Client: A phenylalanine stands out on one of the target's helices, its aromatic ring surrounded by polar neighbours. The target is an LXG domain-containing protein from Bacillus, possibly a single domain of it, with this sequence: MGKQPLTEEQFSFVQQYVDLLTTIEEGFVYVINSFEDYSKTESDQMLSDIFAALYQVANVNETLQSIFADDIQEVIDRFETVAEQASQLNGFFNDQRMKEQVIKESLYPAFHAWAQEMEQVLAPYVRI

The starting design is a 78-residue minibinder: MSYDLKIRRKILLLILSLAEAFVKSKDNPNRDYVLKLLRRAKEILEEDEDEDEDEDEDEEELRELADEAINLINEAFK

Structure prediction before any mutation:
């Protein structure tokens, strides 16, 4: 695909981006497991950190576009789907039933699908 | 350290590292100051690996440093 060699700094940036996506995935899995395992206070803090991470992903997606140009544009644009699902929780963090439903049925599935696609298009450039 | 705390710490570290990489690539008068804030925040995270009794105060300092750095990035690094 885009077989341009990355600079050392670009390689490190892309690797950290992929690592962040993997770690967000772990965070979502923890939150979902916590719905049945009774540690709701830790779930709220984890979810807050996940949202901060998703905000950072949105911010750095412009940098990825500058590195790869049109090669990944469609996948980056599909992040909007993840952001839309996340917005369903605005104003509802105190509604435990709504949180569980949105996360399990909408937000996590959207993130998981998008993140898998992003990792696939970035795989030639990182150690996965 | 508990499993959830390890995940959260790693998320925060990666957020700060990506911000640092972005800022290092820019030619801006605020670059060195923002890098200093980001590096101090990362240093705090790395010290919390030992889970000292001061985690709540360290978390507040970390949040203040990160917020100031992000605000400067948004204002000066358009």
């Amino acid at each position: 695909m885009g077989k341009q060699p990355l600079t050392e700094e670009q390689f490190s940036f892309v690797q950290q981006y992929v690592d962040l996506l993997t770690t967000i995935e772990e965070g979502f899995v923890y939150v979902i497991n916590s719905f049945e395992d009774y540690s709701k206070t830790e779930s709220d803090q984890m979810l807050s950190d996940i949202f901060a991470a998703l905000y950072q992903v949105a911010n750095v997606n412009e940098t990825l576009q500058s590195i790869f140009a049109d090669d990944i544009q469609e996948v980056i644009d599909r992040f909007e789907t993840v952001a839309e699902q996340a917005s369903q929780l605005n104003g509802f963090f105190n509604d435990q039933r709504m949180k569980e439903q949105v996360i399990k049925e909408s937000l996590y599935p959207a993130f998981h699908a998008w993140a898998q696609e992003m990792e696939q298009v970035l795989a030639p450039y990182v150690r996965i | 350290m508990s499993y959830d705390l390890k995940i959260r710490r790693k998320i925060l570290l990666l957020i700060l590292s990506l911000a640092e990489a972005f800022v290092k690539s820019k030619d801006n008068p605020n670059r060195d100051y923002v890098l200093k804030l980001l590096r101090r925040a990362k240093e705090i995270l790395e010290e919390d690996e030992d889970e000292d009794e001061d985690e709540d105060e360290d978390e507040e300092e970390l949040r203040e440093l990160a917020d100031e750095a992000i605000n400067l990035i948004n204002e000066a690094f358009k």

How do they meet?

Consultant: The binder's first helix lies along a helical face of the target, running from the target's Tyr30 past Asp49 to that phenylalanine, Phe13. All structures and binding outcomes here are computed, not measured in a laboratory.

Client: In the binder, what about isoleucine 15 to leucine with leucine 18 to serine?

Consultant: That variant is less likely to bind, by the model. Binder Leu18 rests against the target's Phe13, Gln16, Tyr17 and Leu20, whereas serine only grazes this patch. Leu15 keeps isoleucine's packing but loses a backbone hydrogen bond to target Gln56. Lost hydrophobic cover is a plausible cause, though either substitution could contribute.

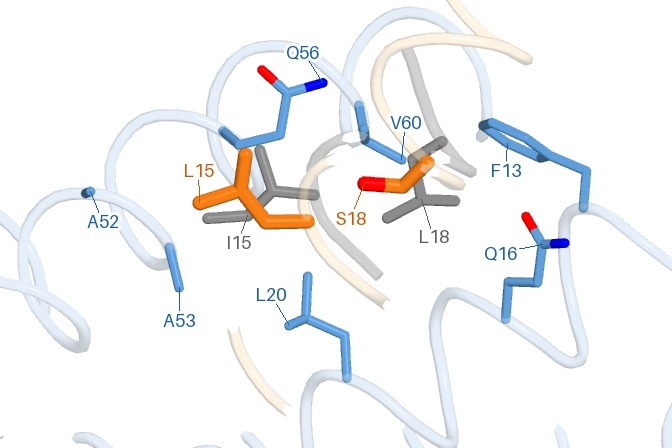
Leucine 18 to serine and isoleucine 15 to leucine near target Phe13, Leu20 and Gln56, with old side chains gray, new ones orange and target residues blue. The close-ups each come from a single predicted structure, whose polar contacts are dashed; only those that persist from model to model count as bonds in the text.

Client: And leucine 12 to phenylalanine with leucine 18 to arginine?

Consultant: The model makes binding far less likely. Arg18 still touches target Phe13 but leaves Gln16, Tyr17 and Leu20, reaching Val60 and hydrogen bonding to Thr63 as the binder shifts. Position 12 loses its faint contact with target Asp49. A charged group probably suits leucine's greasy patch poorly.

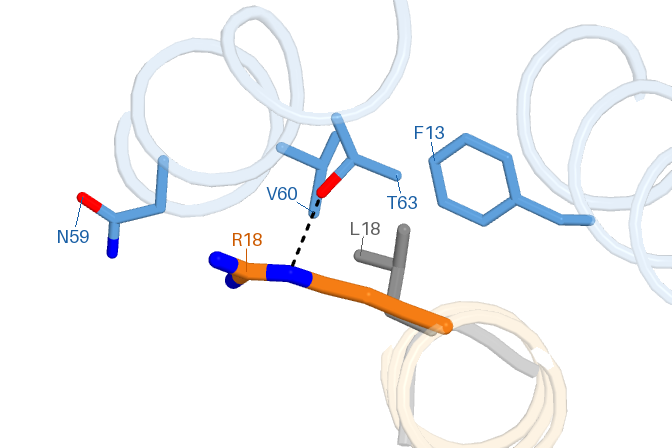
Leucine 18 to arginine near target Phe13, Val60 and Thr63, with the old binder laid onto the new pose.

Client: How about arginine 8 to histidine with isoleucine 15 to tyrosine?

Consultant: Far less likely to bind, by the model, which cannot place this variant reliably. The original Arg8 forms a salt bridge with target Asp49 and a hydrogen bond with Gln45, while Ile15 sits against Ala52 and Ala53. Histidine is shorter and mostly neutral, and tyrosine is bulky, so either could be responsible.

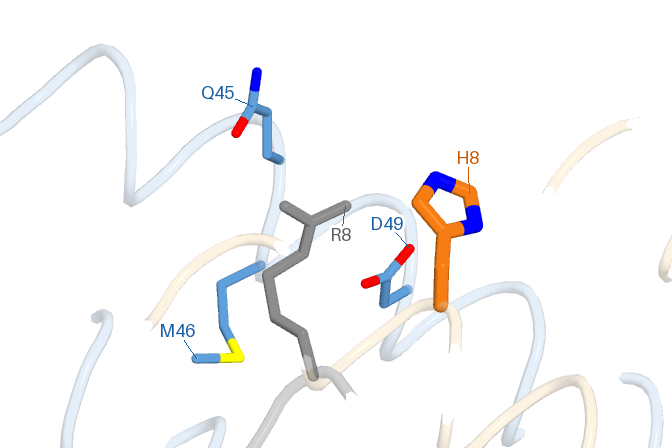
Arginine 8 to histidine near target Gln45, Met46 and Asp49, with the variant laid onto the earlier design's pose.

Client: What of isoleucine 70 to leucine with lysine 78 to serine?

Consultant: This one is more likely to bind, by the model, and becomes the running best, so both substitutions carry forward. Neither position touches the target steadily before or after, and the contacts leave the gain unexplained.

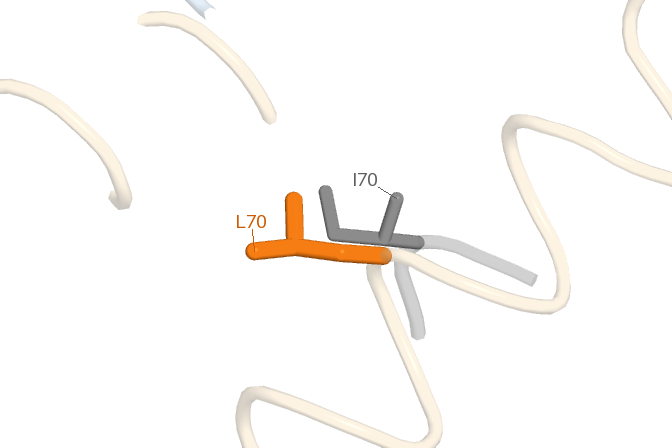
Isoleucine 70 to leucine, with no target residue close enough to draw.

Client: From there, leucine 14 to valine with serine 17 to glutamine?

Consultant: Predicted binding becomes far less likely. Val14 keeps the target's Asp19 and Leu20 but lets go of Gln16, which binder Gln17 now contacts. The backbone hydrogen bond from Ile15 to target Gln56 also goes. Valine may be too short here, although these modest changes hardly explain so large a drop.

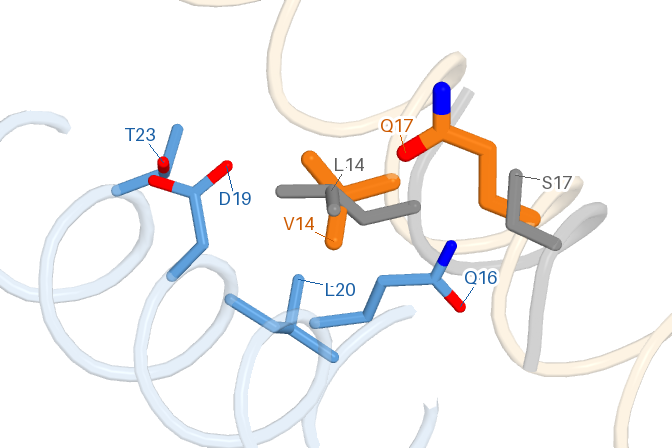
Leucine 14 to valine and serine 17 to glutamine beside target Gln16, Asp19 and Leu20.

Client: Tyrosine 3 to phenylalanine with isoleucine 11 to leucine?

Consultant: It is about as likely to bind, by the model, and is not kept. Position 3 gives up only a glancing touch on target Glu26. Leu11 retains the target's Thr23 and Asp49 and adds Ile24, suggesting that a similarly sized hydrophobe serves equally well.

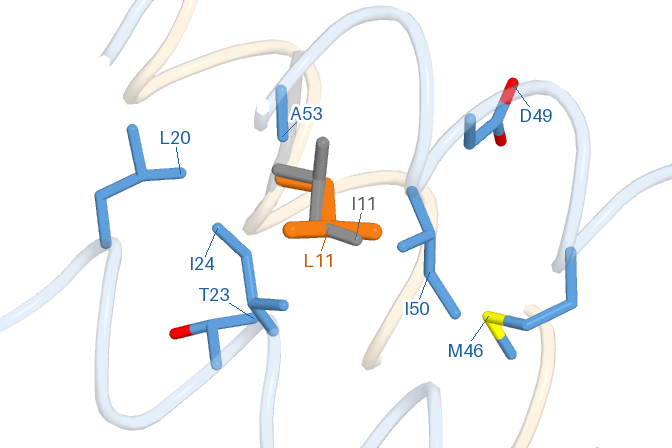
Isoleucine 11 to leucine among target Thr23, Ile24 and Asp49.

Client: And isoleucine 11 to glutamate with asparagine 74 to leucine?

Consultant: The model rates it far less likely to bind and finds no dependable arrangement. Ile11 lies against target Thr23 and Asp49, so glutamate would probably put one negative charge beside another. Asn74 only brushes target Tyr55 and Asn59, making position 11 the stronger suspect.

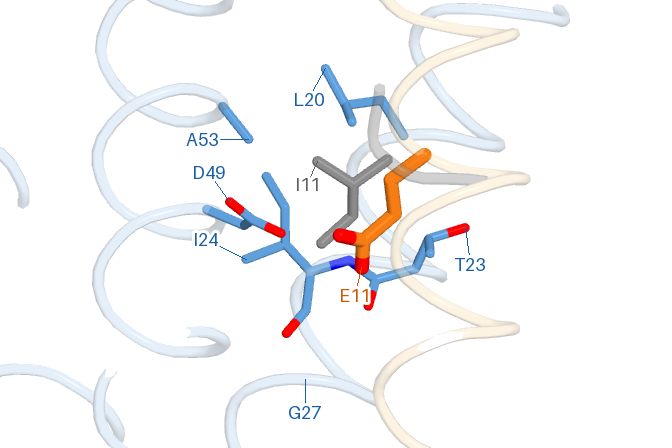
Isoleucine 11 to glutamate near target Thr23 and Asp49, with the variant laid onto the earlier design's pose.

Client: What about leucine 14 to glutamate with isoleucine 15 to lysine?

Consultant: Binding is less likely, according to the model. Glu14 gains a hydrogen bond to target Thr23 but loses Gln16 and remains beside acidic Asp19. Lys15 touches target Gln56 while abandoning Ala52 and Ala53. The new bond apparently cannot repay the lost hydrophobic packing.

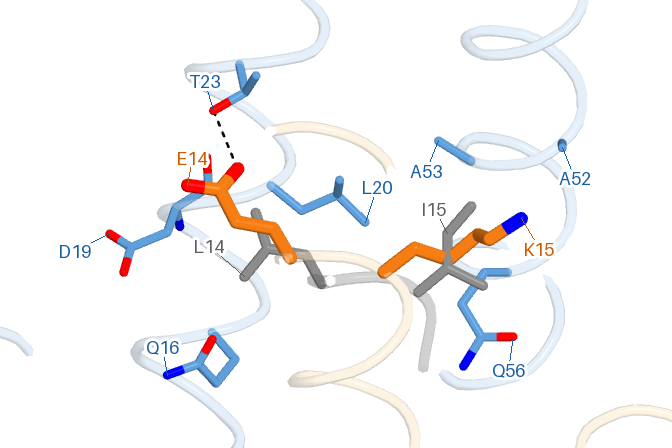
Leucine 14 to glutamate and isoleucine 15 to lysine near target Asp19, Thr23, Ala52, Ala53 and Gln56.

Client: Tyrosine 3 to phenylalanine again, with leucine 18 to tyrosine?

Consultant: This variant is far less likely to bind, by the model. Tyr18 keeps leucine's partners, adds the target's Gln56 and Val60, and hydrogen bonds to the backbone of Phe13 and Tyr17. However, binder Ala21 loses Phe13 and Ile15 stops packing against Gln56. Phe3 again makes no steady contact and was tolerated earlier, so I suspect the larger ring at 18 displaces its neighbours.

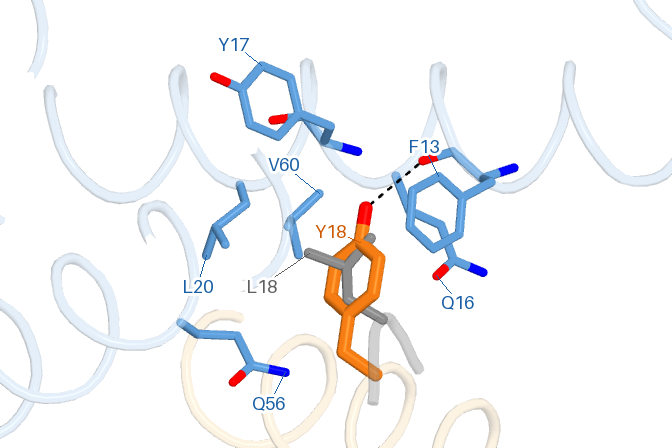
Leucine 18 to tyrosine among target Phe13, Tyr17, Leu20, Gln56 and Val60.

Client: How does aspartate 4 to arginine with isoleucine 15 to tyrosine fare?

Consultant: The model judges it far less likely to bind. Arg4 removes a charge repulsion with target Glu42 and reaches Met46, but leaves Tyr30. Tyr15 loses the target's Ala52 and Ala53. Both variants containing Tyr15 fare badly, hinting that the ring is too large for that flat surface.

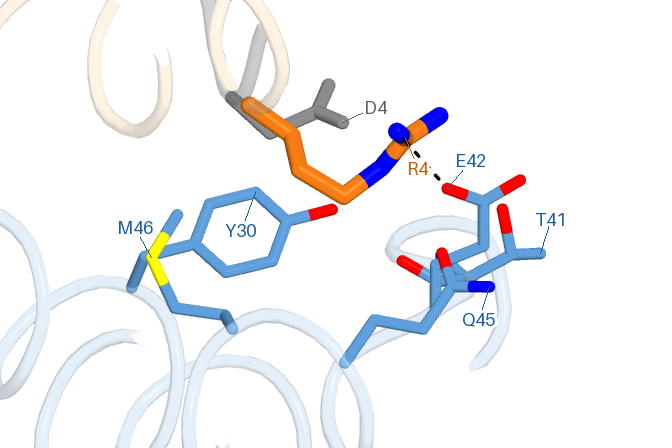
Aspartate 4 to arginine near target Tyr30, Glu42 and Met46.

Client: And aspartate 4 to glutamate with phenylalanine 22 to leucine?

Consultant: The modelled likelihood of binding is essentially unchanged, so the running best stays. Glu4 contacts target Tyr30 and Glu42 as aspartate does, with the same repulsion. Leu22 settles against target Phe13 and Thr63, where phenylalanine only skims Thr63, without evident benefit.

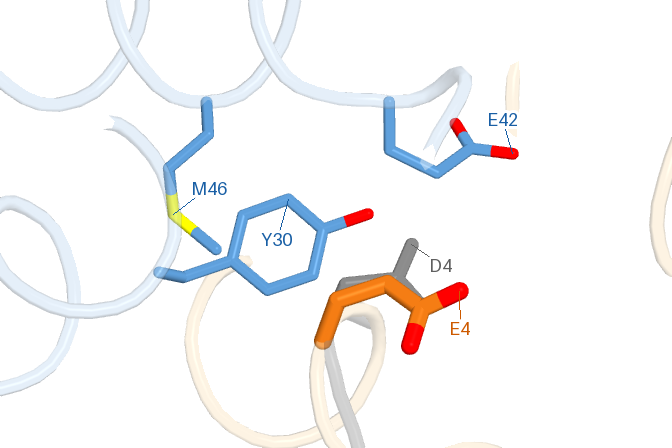
Aspartate 4 to glutamate beside target Tyr30 and Glu42.

Client: What about aspartate 4 to phenylalanine with serine 25 to leucine?

Consultant: By the model, it is more likely to bind, and it becomes the running best. Phe4 removes the repulsion with target Glu42, keeps Tyr30 and adds Gln45 and Met46. Leu25 covers the target's Glu9, Gln10 and Phe13, where serine makes no steady contact. Binder Lys10 also gains a salt bridge to target Glu26, though Ile15 loses Gln56. Hydrophobic cover at both ends of the helix probably helps, but the two contributions cannot be separated.

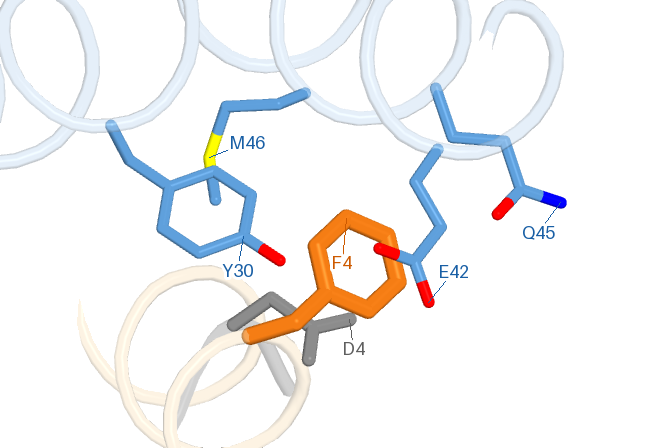
Aspartate 4 to phenylalanine among target Tyr30, Glu42, Gln45 and Met46.

Client: On that design, glutamate 55 to aspartate with arginine 63 to lysine?

Consultant: It is neither more nor less likely to bind, by the model, and is not adopted. Both substitutions preserve charge at third-helix positions that have no steady target contact either way.

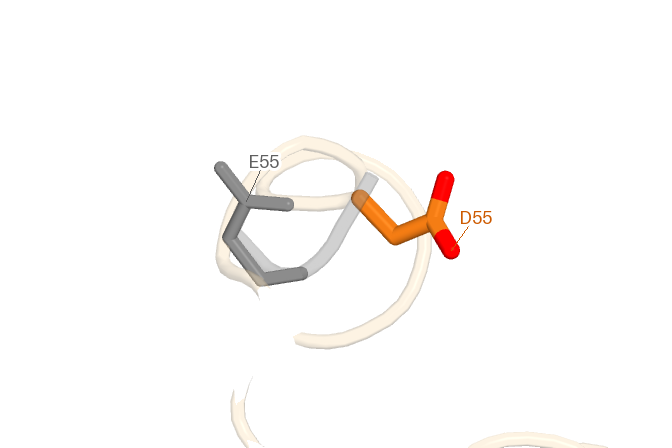
Glutamate 55 to aspartate, with no target residue near enough to show.

Client: Tyrosine 3 to leucine with lysine 26 to isoleucine?

Consultant: The model finds this less likely to bind. Leu3 still contacts target Tyr30, as tyrosine now does. Binder Lys26, in a loop, hydrogen bonds to target Thr63, and isoleucine loses that contact entirely, which may explain the decline.

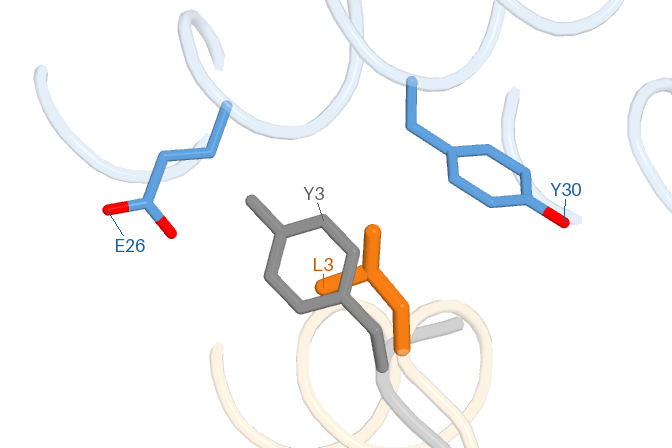
Tyrosine 3 to leucine near target Glu26 and Tyr30.

Client: And arginine 63 to lysine with asparagine 74 to glutamate?

Consultant: Binding is about equally likely in the model, leaving the running best in place. Position 63 stays out of contact. Asn74 now hydrogen bonds to target Tyr55 and Asn59. Glutamate keeps only the Tyr55 bond and packing, which seems sufficient.

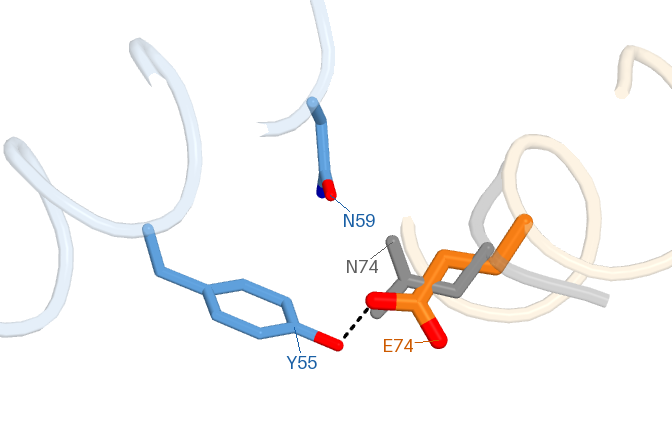
Asparagine 74 to glutamate beside target Tyr55 and Asn59.

Client: How about isoleucine 11 to valine with lysine 26 to arginine?

Consultant: That pair is less likely to bind, by the model. Val11 keeps the target's Thr23 and Asp49, though with a smaller side chain. Arg26 loses target Thr63 despite remaining positive, and binder Asn74 loses its hydrogen bond to target Tyr55. Charge alone may not replace lysine's fit, but valine could share the blame.

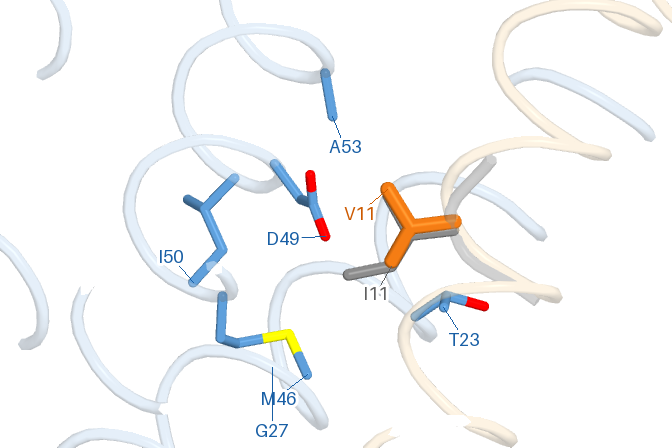
Isoleucine 11 to valine near target Thr23, Met46 and Asp49.

Client: Phenylalanine 4 to lysine with asparagine 74 to aspartate?

Consultant: The model makes this variant less likely to bind. Lys4 keeps the target's Tyr30 and Met46, and forms a salt bridge with Glu42 and a hydrogen bond with Gln45. Asp74 loses asparagine's hydrogen bonds and scarcely reaches target Tyr55. The new polar contacts apparently do not offset losing the ring, those bonds, or both.

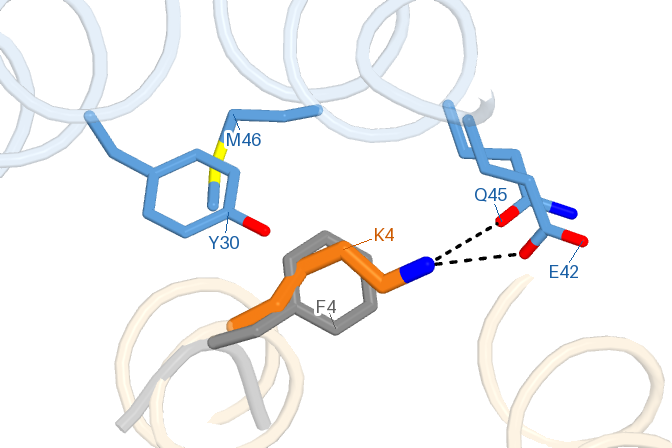
Phenylalanine 4 to lysine among target Tyr30, Glu42, Gln45 and Met46.

Client: Which design is best overall?

Consultant: The one combining aspartate 4 to phenylalanine, serine 25 to leucine, isoleucine 70 to leucine and lysine 78 to serine. By the model, it is more likely to bind than the start, and its interface is confidently predicted. Its sequence is: MSYFLKIRRKILLLILSLAEAFVKLKDNPNRDYVLKLLRRAKEILEEDEDEDEDEDEDEEELRELADEALNLINEAFS

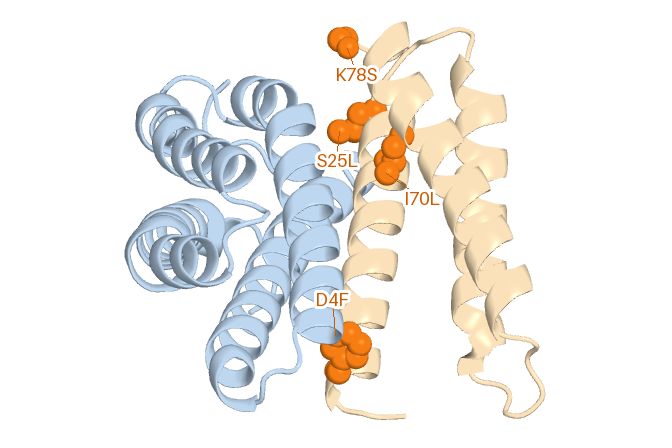
The whole final complex, with the target pale blue, the binder pale orange and side chains differing from the start as orange spheres.

Client: So what does this target want from a binder?

Consultant: The predictions favor a helix with a continuous hydrophobic stripe, though paired substitutions make individual preferences tentative. Binder Phe4 covers the target's Tyr30 and Met46, while Leu18 and Leu25 flank Phe13. Between them, the model prefers medium aliphatic side chains: isoleucine or leucine at 11 against target Thr23, Leu14 against Leu20, and Ile15 over Ala52 and Ala53.

Polar contacts border this stripe. Binder Arg8 and Lys10 pair with target Asp49 and Glu26, Lys26 bonds to Thr63, and asparagine or glutamate at 74 bonds to Tyr55. The predictions argue against charges at binder positions 11, 14, 15 and 18, tyrosine at 15 or 18, and smaller side chains at 11, 14 or 18. Extra hydrogen bonds do not appear to compensate for disturbed packing.